Residue-by-residue notes on a minibinder for a mandelate racemase/muconate lactonizing enzyme family protein

The target is a bacterial protein of the mandelate racemase/muconate lactonizing enzyme family, part of the enolase superfamily, whose members typically use a bound metal ion to help pull a proton from a carbon next to a carboxylate.

Target sequence: MTTAAITGVTARAVVTPMKRPLRNAFGIIDAGPLVLIDVATDQGVTGHSYLFAYTRLALKPLVHLVEDIGRELTGKALAPVDLMKVMDAKFRLLGWQGLVGMAVSGLDMAFWDALGQLAGKPVVELLGGSARPIPAYDSYGVLDAKADERTLHAARDEHGFRAIKTKGGHGDLATDAAMIKGLRGLLGPDIALMLDFNQSLDPAEATRRIAVLADYDLTWIEEPVPQENLSGHAAVRERSEIPIQAGENWWFPRGFAEAIAAGASDFIMPDLMKVGGITGWLNVAGQADAASIPMSSHILPEASAHVLAVTPTAHWLEVLDFAGAILTHPLQVIDGKVTAKGPGLGLAWNESAVAKYQVT

The binder is an 81-residue helical minibinder. Its site on the target was made of the helix residues A214, R237, E238 and R239, together with loop residues P189, D190, D217, L218, T219, S240, E241, I242, P243, D266, F267, P294, H315 and W316. It therefore mixed several acids with a few basic, nonpolar and aromatic groups. The structures and the effects described here all come from models; nothing has been tested at the bench.

Starting binder sequence: MTPEEFARSLLDQVQERRARRGYSADSEDENLQSAMRAIMKALSIERSVGGPSSEQFQGIKAILGSPEFKALVREALREQR

Predicted structure:
């Protein structure tokens, strides 16, 4: 059996429409800037992945980084763990957090997708697991119980969601408390409710707000203070009745080892674009297992369903759909759960939609 | 498990964690408040991973908030000294 080789890497920037803008403490996300990654192989398959770029400003730099790294890897065996070592060494002196880390993570996911396509299997099976329905939460910007009642009832009734996440920190404590009280009243006692501050508070203010919000049975408080402030997260955690969730902005397995050692959170939620793709995810899943830390995902629900199915402490899958408009098989949520699909990661571009939304 | 038994198991969990970490407080009241926060968080974590139902959760919360349970916690913390 001959190991496949990488023969080329291309990337494309698209901006997808969003049905509902996402308001958070810093502004509004109203479109989906994505970088699509295609890894060609010498055995007739092309691996696919995508990155959410957050801002149009990052699109061209990410396309160039992905393609330039891809040129360095062309001719090498399609072996994600070995390729991760090559990329780690290449960027050792520069550092690989930020756009470099996103490019590295995106390539890793595409390498695993290509392996799954070659095997004719979903990636979860390559990882030694089986696809199973993963509990998911519907993820929103700032919600209002009255204005969003129809949307939340549809999430419950049409998709079976038993959990939702809202955002706070755009206003004062009274603003957050009124929103949470309204949502708990609307949703009832059985729906899990998460609140994300998107790094908007300092430790003292986070502690103050959490004390009031503890009355409403929140599943977690997410990222209350700046992500780099590990001691501030730990301080909030120690003073909180509500579990503290973080990790979408922690980079690679080394970043998670530091955060866990600092005691920064009760739960973790790596982002596949920042943790080092599937290869990095598996390392962090082992760390979480050893530390008995429940582990959730951040965005990228298609790929996340594969890795959560092999995560011993799997907790929740985040549904936030940026890519549906450019996929031939958009994400399905059934009974509030997402099941991994293949072959590979189950990503296939709708090329006419890609052409419609492509910006470079 | 009864709500009372569950509440006691949460206290036991919290005491074990605090003993391993060498927790200390400036006063008995601060120690109690810190322990009660940790117990409430332990309940919340259990609920998030498929533990108590909504009905069980409310019963356990009522016990954790009772003067009787707080006195039990206060006595347990004195015994650790």
């Amino acid at each position: 059996m001959t190991t496949a080789a990488i023969t080329g890497v291309t990337a494309r920037a698209v901006v997808t429409p969003m049905k509902r803008p996402l308001r958070n403490a810093f502004g509004i996300i109203d479109a989906g800037p994505l970088v699509l990654i295609d890894v060609a192989t010498d055995q007739g398959v092309t691996g696919h992945s995508y990155l959410f770029a957050y801002t149009r400003l990052a699109l061209k730099p990410l396309v160039h980084l992905v393609e330039d790294i891809g040129r360095e890897l062309t001719g090498k065996a399609l072996a994600p763990v070995d390729l991760m070592k090559v990329m780690d060494a290449k960027f050792r002196l520069l550092g690989w957090q930020g756009l470099v880390g996103m490019a590295v993570s995106g390539l890793d996911m595409a390498f695993w997708d290509a392996l799954g396509q070659l095997a004719g299997k979903p990636v979860v099976e390559l990882l030694g697991g089986s696809a199973r329905p993963i509990p998911a939460y519907d993820s929103y910007g700032v919600l209002d119980a009255k204005a969003d009642e129809r949307t939340l009832h549809a999430a419950r009734d049409e998709h079976g969601f038993r959990a939702i996440k809202t955002k706070g920190g755009h206003g004062d404590l009274a603003t957050d408390a009124a929103m949470i009280k309204g949502l708990r009243g609307l949703l009832g006692p059985d729906i899990a409710l998460m609140l994300d501050f998107n790094q908007s508070l300092d430790p003292a203010e986070a502690t103050r707000r959490i004390a009031v919000l503890a009355d409403y049975d929140l599943t977690w408080i997410e990222e209350p203070v700046p992500q780099e402030n590990l001691s501030g997260h730990a301080a909030v955690r120690e003073r909180s009745e509500i579990p503290i969730q973080a990790g979408e902005n922690w980079w690679f397995p080394r970043g998670f080892a530091e955060a866990i050692a600092a005691g920064a959170s009760d739960f973790i939620m790596p982002d596949l674009m920042k943790v080092g793709g599937i290869t990095g995810w598996l390392n962090v899943a082992g760390q979480a297992d050893a530390a008995s830390i429940p582990m959730s995902s951040h965005i990228l629900p298609e790929a996340s369903a594969h890795v959560l199915a092999v995560t011993p402490t799997a907790h929740w899958l985040e549904v936030l759909d940026f890519a549906g408009a450019i996929l031939t098989h958009p994400l399905q949520v059934i009974d509030g759960k997402v099941t991994a699909k293949g072959p590979g990661l189950g990503l296939a571009w709708n090329e006419s939609a890609v052409a419609k939304y492509q910006v470079t | 498990m009864t709500p009372e038994e569950f509440a006691r198991s949460l206290l036991d969990q919290v005491q074990e964690r605090r003993a391993r970490r060498g927790y200390s407080a400036d006063s008995e009241d601060e120690n109690l408040q810190s322990a009660m926060r940790a117990i409430m968080k332990a309940l919340s974590i259990e609920r998030s991973v498929g533990g108590p139902s909504s009905e069980q959760f409310q019963g356990i919360k009522a016990i954790l908030g009772s003067p009787e349970f707080k006195a039990l916690v206060r006595e347990a913390l004195r015994e650790q000294r």

In the starting model, helix 2 of the binder supplied most of the contacts. Each round below changed the parent sequence, meaning the best design up to that point, and was compared with it.

The first round combined R37K/K41Q/I45V/F57Y. Binder R37 lay against target R239 and E241, and I45 against P243 and F267. K41 reached into the acidic side of the site, with a salt bridge to D266 and side-chain hydrogen bonds to the backbone of R237 and S240. F57, on helix 3, touched D217. In the model, this variant engaged the target far less strongly than the parent sequence did, which stayed in place. No dependable placement on the site was predicted, so there are no new contacts to describe. Losing the charge that K41 paired with D266 may have contributed, but four mutations came together and the blame cannot be divided.

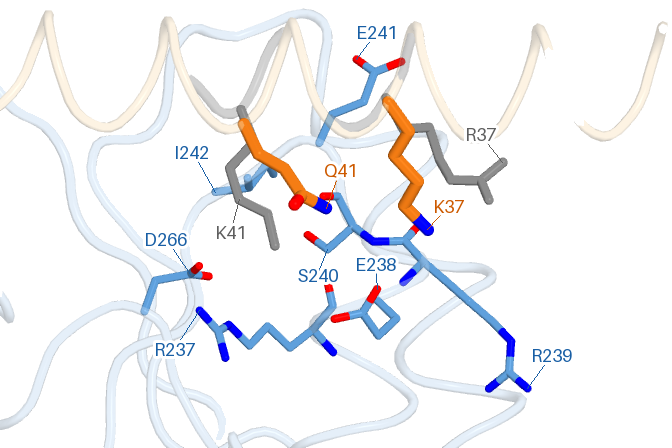
Close-up of R37K and K41Q near target R237, E238, R239, S240, E241, I242 and D266, with the old side chains in gray, the new ones in orange and the target's residues in blue. Throughout, dashed lines are the polar contacts of just the one model drawn; the text follows the consensus of the predictions, so the two can differ.

The second round tested R47N alone. Binder R47, on helix 2, made a salt bridge with target D217 and a side-chain hydrogen bond to the backbone of P189. The predicted call for R47N was that binding was sharply down, and the parent sequence was kept. Again the model gave no trustworthy position for the binder. Asparagine is shorter and uncharged, so it could not have replaced the salt bridge, which is a likely reason for the drop.

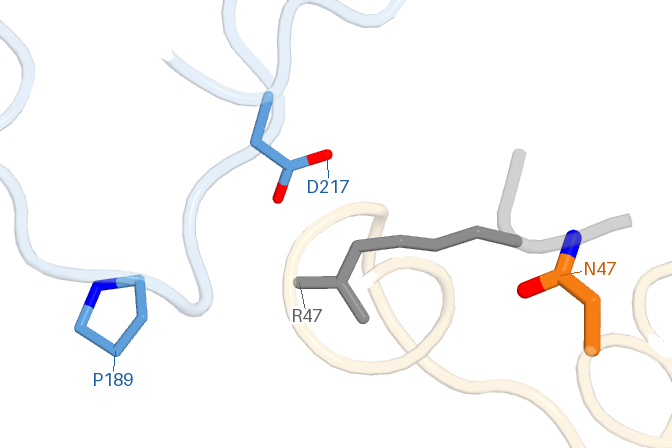
Close-up of R47N near target P189 and D217.

Next came M40Q. Binder M40 sat in the middle of helix 2 and rested against target E241. With M40Q in place, the binder was predicted to match the parent sequence, and the mutation was not carried forward. Q40 still touched E241. A neutral polar side chain of similar size seems to have been tolerated here.

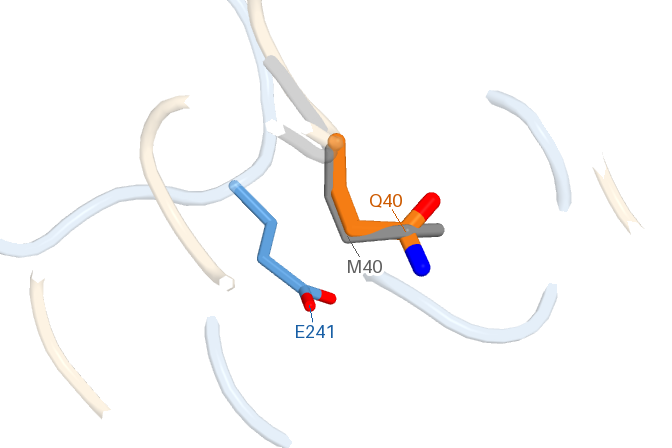
Close-up of M40Q near target E241.

The fourth round joined R37Y/M40T/K41A/I45Y, all on helix 2. The old residues were those already described: R37 against R239 and E241, M40 against E241, K41 bonded to D266, and I45 against P243 and F267. Applied to this binder, the set was predicted to be strongly detrimental to binding the target, so the parent sequence did not change. Y37 actually gained side-chain hydrogen bonds to the backbone of R239 and S240, and Y45 touched D266 and F267. A41, however, kept only faint contact with S240 and E241. The lost charge opposite D266 probably outweighed the gains, though the round did not isolate it.

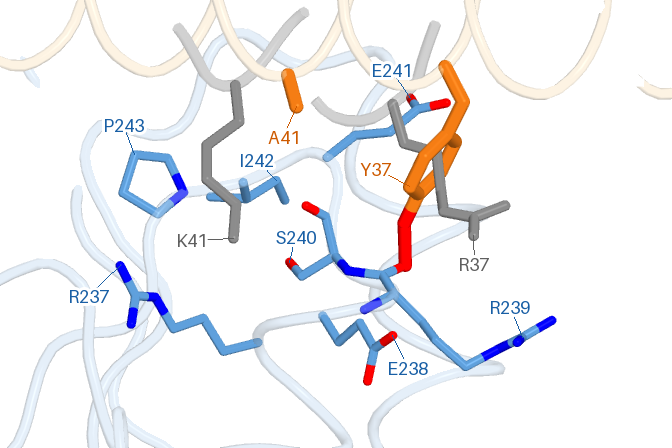
Close-up of R37Y and K41A near target R237, E238, R239, S240, E241, I242 and P243.

The fifth round was S44R. Binder S44, on helix 2, was a small residue touching only target P243. Introducing S44R was predicted to raise binding to the target, and the mutation was carried forward. R44 kept the contact with P243 and added salt bridges with D217 and E241, plus a side-chain hydrogen bond to the backbone of A214. Binder K61 also gained a salt bridge with D217, while R47 lost its own. The likely reason is a long, positive side chain placed between two acids.

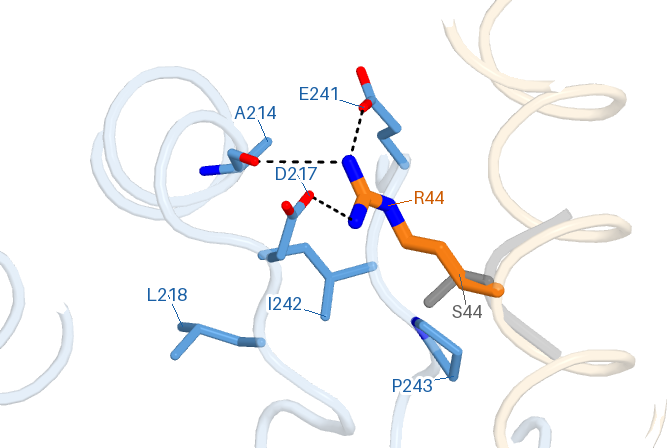
Close-up of S44R near target A214, D217, L218, E241, I242 and P243.

The sixth round combined R17E/R47K/Q56E/Q58R. In the new parent sequence, R17 and Q56 had no steady contact with the target, R47 only grazed P189 and D190, and Q58 only grazed D217. The variant was predicted to engage the target more strongly than the parent sequence did, and all four mutations were carried forward. R58 formed a salt bridge with target D190, K47 stayed at the edge of P189, and E17 and E56 still touched nothing. The new salt bridge is the obvious candidate for the gain, but this round could not separate it from the other changes.

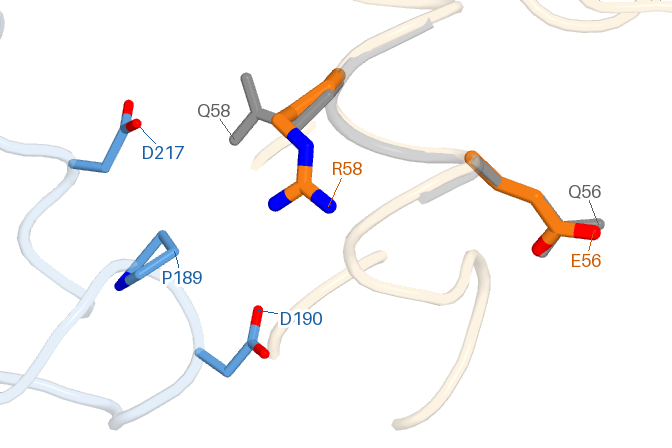
Close-up of Q56E and Q58R near target P189, D190 and D217.

The seventh round made I45R/K47E/V49Q/S54L. Binder I45 lay against target P243 and F267, V49 against P294, and K47 grazed P189. S54, on helix 3, hydrogen-bonded to D190. The modelled call for this set was that binding was sharply down, leaving the parent sequence as it was. No reliable placement came out of the model. Putting polar side chains where I45 and V49 had met nonpolar ones may have hurt, but the four effects cannot be told apart.

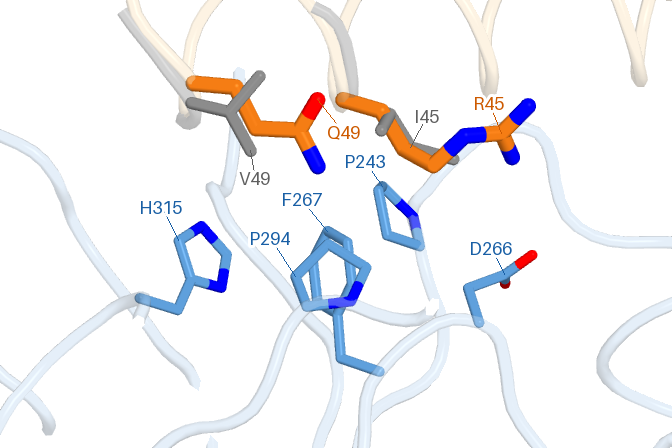
Close-up of I45R and V49Q near target P243, D266, F267, P294 and H315.

R58A then removed the arginine that paired with target D190. With R58A in place, the binder was predicted to match the parent sequence, which kept its arginine. A58 had no steady contact. The salt bridge was therefore probably worth little by itself, and the contacts do not explain the gain of the sixth round.

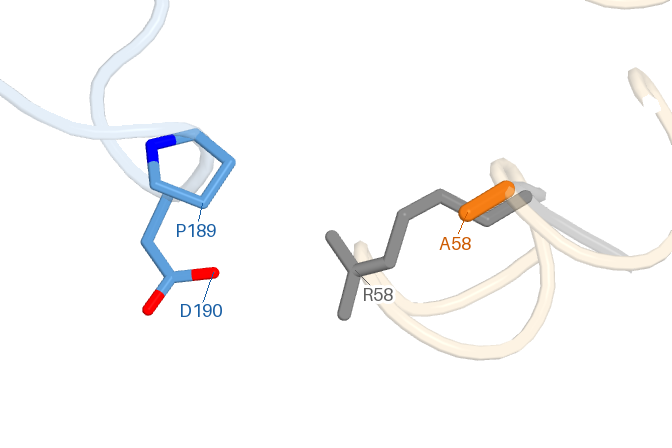
Close-up of R58A near target P189 and D190.

R44N tested position 44 again. Binder R44 now held salt bridges with target D217 and E241, side-chain hydrogen bonds to the backbone of A214 and E241, and contact with P243. Applied to this binder, R44N was predicted to be severely detrimental to binding the target, and R44 stayed. N44 made no steady contact. Binder K41 lost its hydrogen bond to the backbone of S240 and its contact with I242, and R58 lost its salt bridge with D190. Asparagine is polar but short and uncharged, so it probably could not stand in for arginine among these acids.

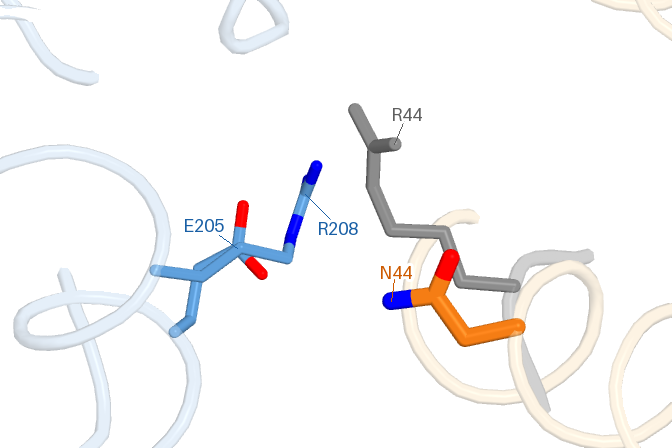
Close-up of R44N, with the old binder laid onto the new pose, near target E205 and R208.

The tenth round was A42Q/E46A/K47N/S66T. Of the four old residues, only K47 came near the target, grazing P189. Introducing this set was predicted to leave binding to the target intact, and none of it was adopted. N47 and the other three new residues had no steady contact, while binder V49 additionally touched H315. All four positions lay at or beyond the edge of the interface, which fits the small effect.

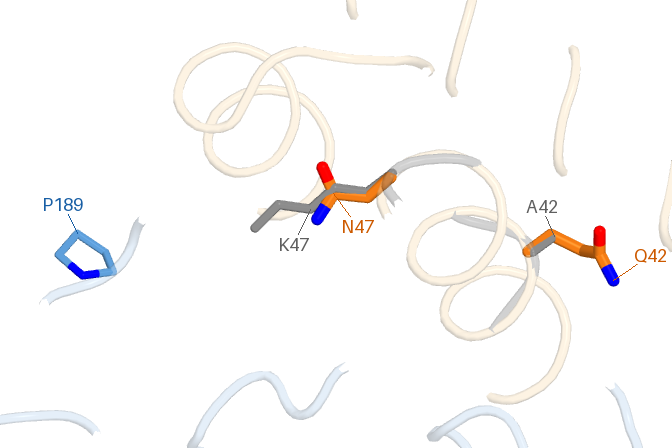
Close-up of A42Q and K47N near target P189.

The eleventh round combined M40F/K41Y/R44Q/K47P. M40 touched target E241, K41 was bonded to D266, R44 to D217 and E241, and K47 grazed P189. In the model, this variant engaged the target far less strongly than the parent sequence did, and was dropped. The binder was not placed dependably. Two positive charges facing acids were removed at once, a likely cause, although the proline and phenylalanine were not tested separately.

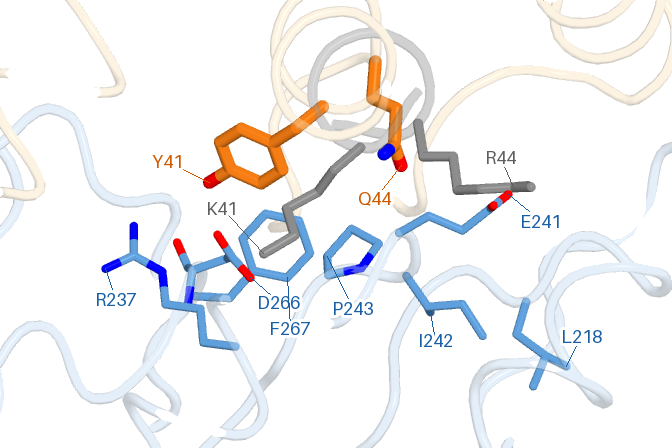
Close-up of K41Y and R44Q near target L218, R237, E241, I242, P243, D266 and F267.

The twelfth round was Y23I/R37T/R44E/S48D. Binder Y23, in a loop, grazed target E238, and R37 lay against R239 and E241. R44 bridged D217 and E241, and S48 hydrogen-bonded to H315 through both its backbone and its side chain. The predicted call was that binding was sharply down, so the parent sequence was retained. No trustworthy pose emerged. R44E put a negative charge where the target is already negative, so repulsion is a reasonable guess, with the other three changes still confounded.

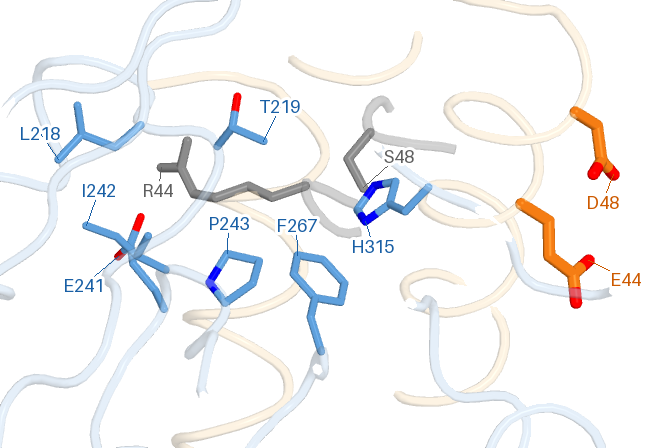
Close-up of R44E and S48D near target L218, T219, E241, I242, P243, F267 and H315.

Y23R was then tried alone, replacing the loop tyrosine that grazed target E238. With Y23R in place, the binder was predicted to underperform the parent sequence, and Y23 was kept. R23 had no steady contact, and binder R44 lost its hydrogen bond to the backbone of E241. An opposite charge near E238 was evidently not enough, and the contacts explain the drop only in part.

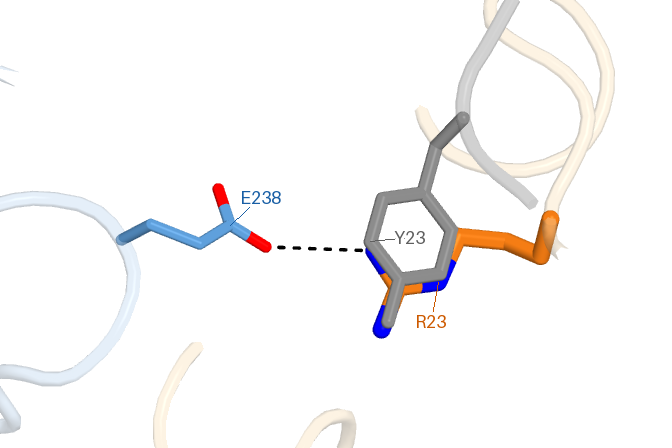
Close-up of Y23R near target E238.

F57Y also got a round of its own. Binder F57 rested against target D217. Applied to this binder, F57Y was predicted to be neutral for binding the target, and phenylalanine remained. Y57 kept the contact and added a hydrogen bond to D217, while I45 also touched D266. The extra bond brought no predicted gain, perhaps because R44 and K61 already paired with D217.

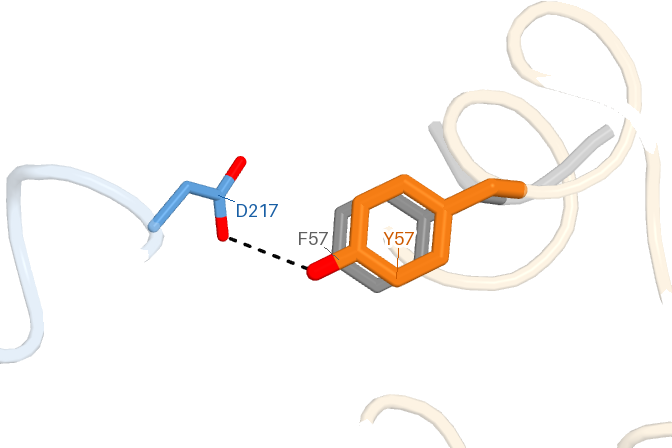
Close-up of F57Y near target D217.

M40D returned to the residue resting against target E241. Introducing M40D was predicted to lower binding to the target by a large margin, and M40 stayed. D40 sat close to E241 with the same charge, and binder R44 lost its salt bridge with E241. K47 gained a salt bridge with D217 as K61 lost one. Repulsion between D40 and E241 is the likely reason.

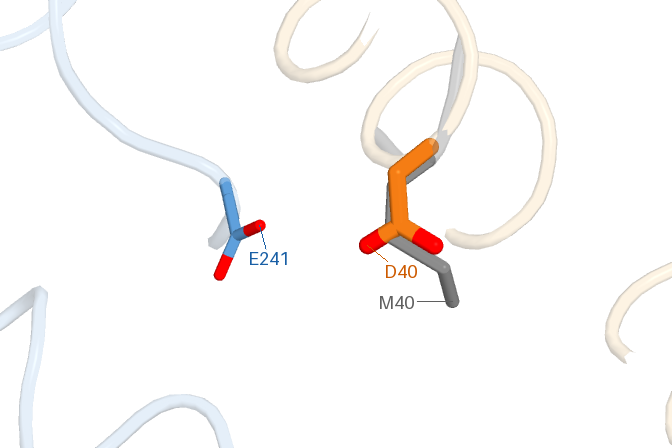
Close-up of M40D near target E241.

The sixteenth round was Y23K/K41N/R44N/S54R. Y23 grazed target E238, K41 was bonded to D266, R44 to D217 and E241, and S54 to D190. In the model, this variant engaged the target far less strongly than the parent sequence did, and was not adopted. The binder had no dependable position. R44N had been costly by itself, so it probably accounts for much of the loss; the other three cannot be judged from this round.

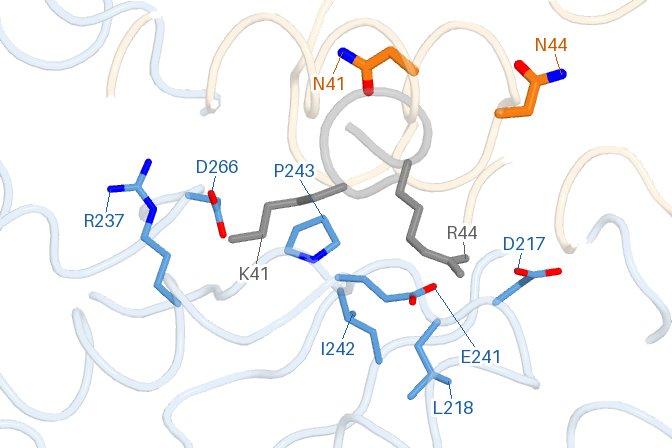
Close-up of K41N and R44N near target D217, L218, R237, E241, I242, P243 and D266.

The best design overall was therefore the starting sequence with S44R/R17E/R47K/Q56E/Q58R, predicted to bind better than the start.

Final binder sequence: MTPEEFARSLLDQVQEERARRGYSADSEDENLQSAMRAIMKALRIEKSVGGPSSEEFRGIKAILGSPEFKALVREALREQR

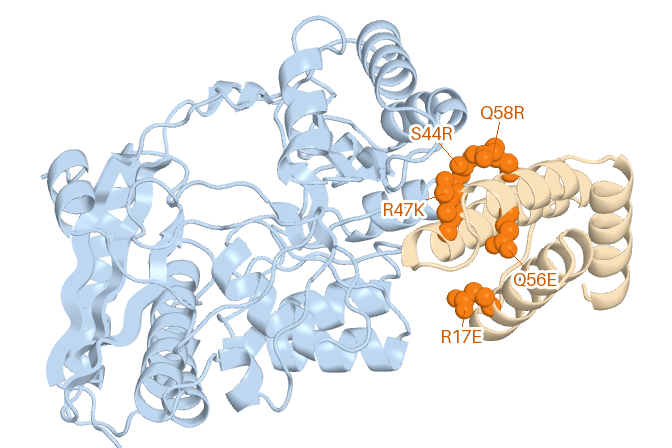
The whole final complex, with the target in pale blue, the binder in pale orange and the side chains that differ from the start as orange spheres.

For this target, the predictions favor a binder whose second helix brings positive charge to the acids. Position 44 has the clearest support: arginine improved on serine, and asparagine in its place was a large loss. K41, facing D266, probably also needs its positive charge, since every set that replaced it fell far, but it was never changed alone. Position 40 accepted neutral glutamine but not aspartate, so a negative charge beside E241 is best avoided. Position 47 depended on its surroundings: R47N was costly before R44 was present, while K47N was harmless within a later set. At 57, either phenylalanine or tyrosine served. Y23 is better left alone than turned into arginine, and R58 appears optional. I45 and V49, which meet P243, F267 and P294, are sensibly kept nonpolar, and R37, S48 and S54 kept as they are, though all five were changed only in combination and the evidence for each is weaker.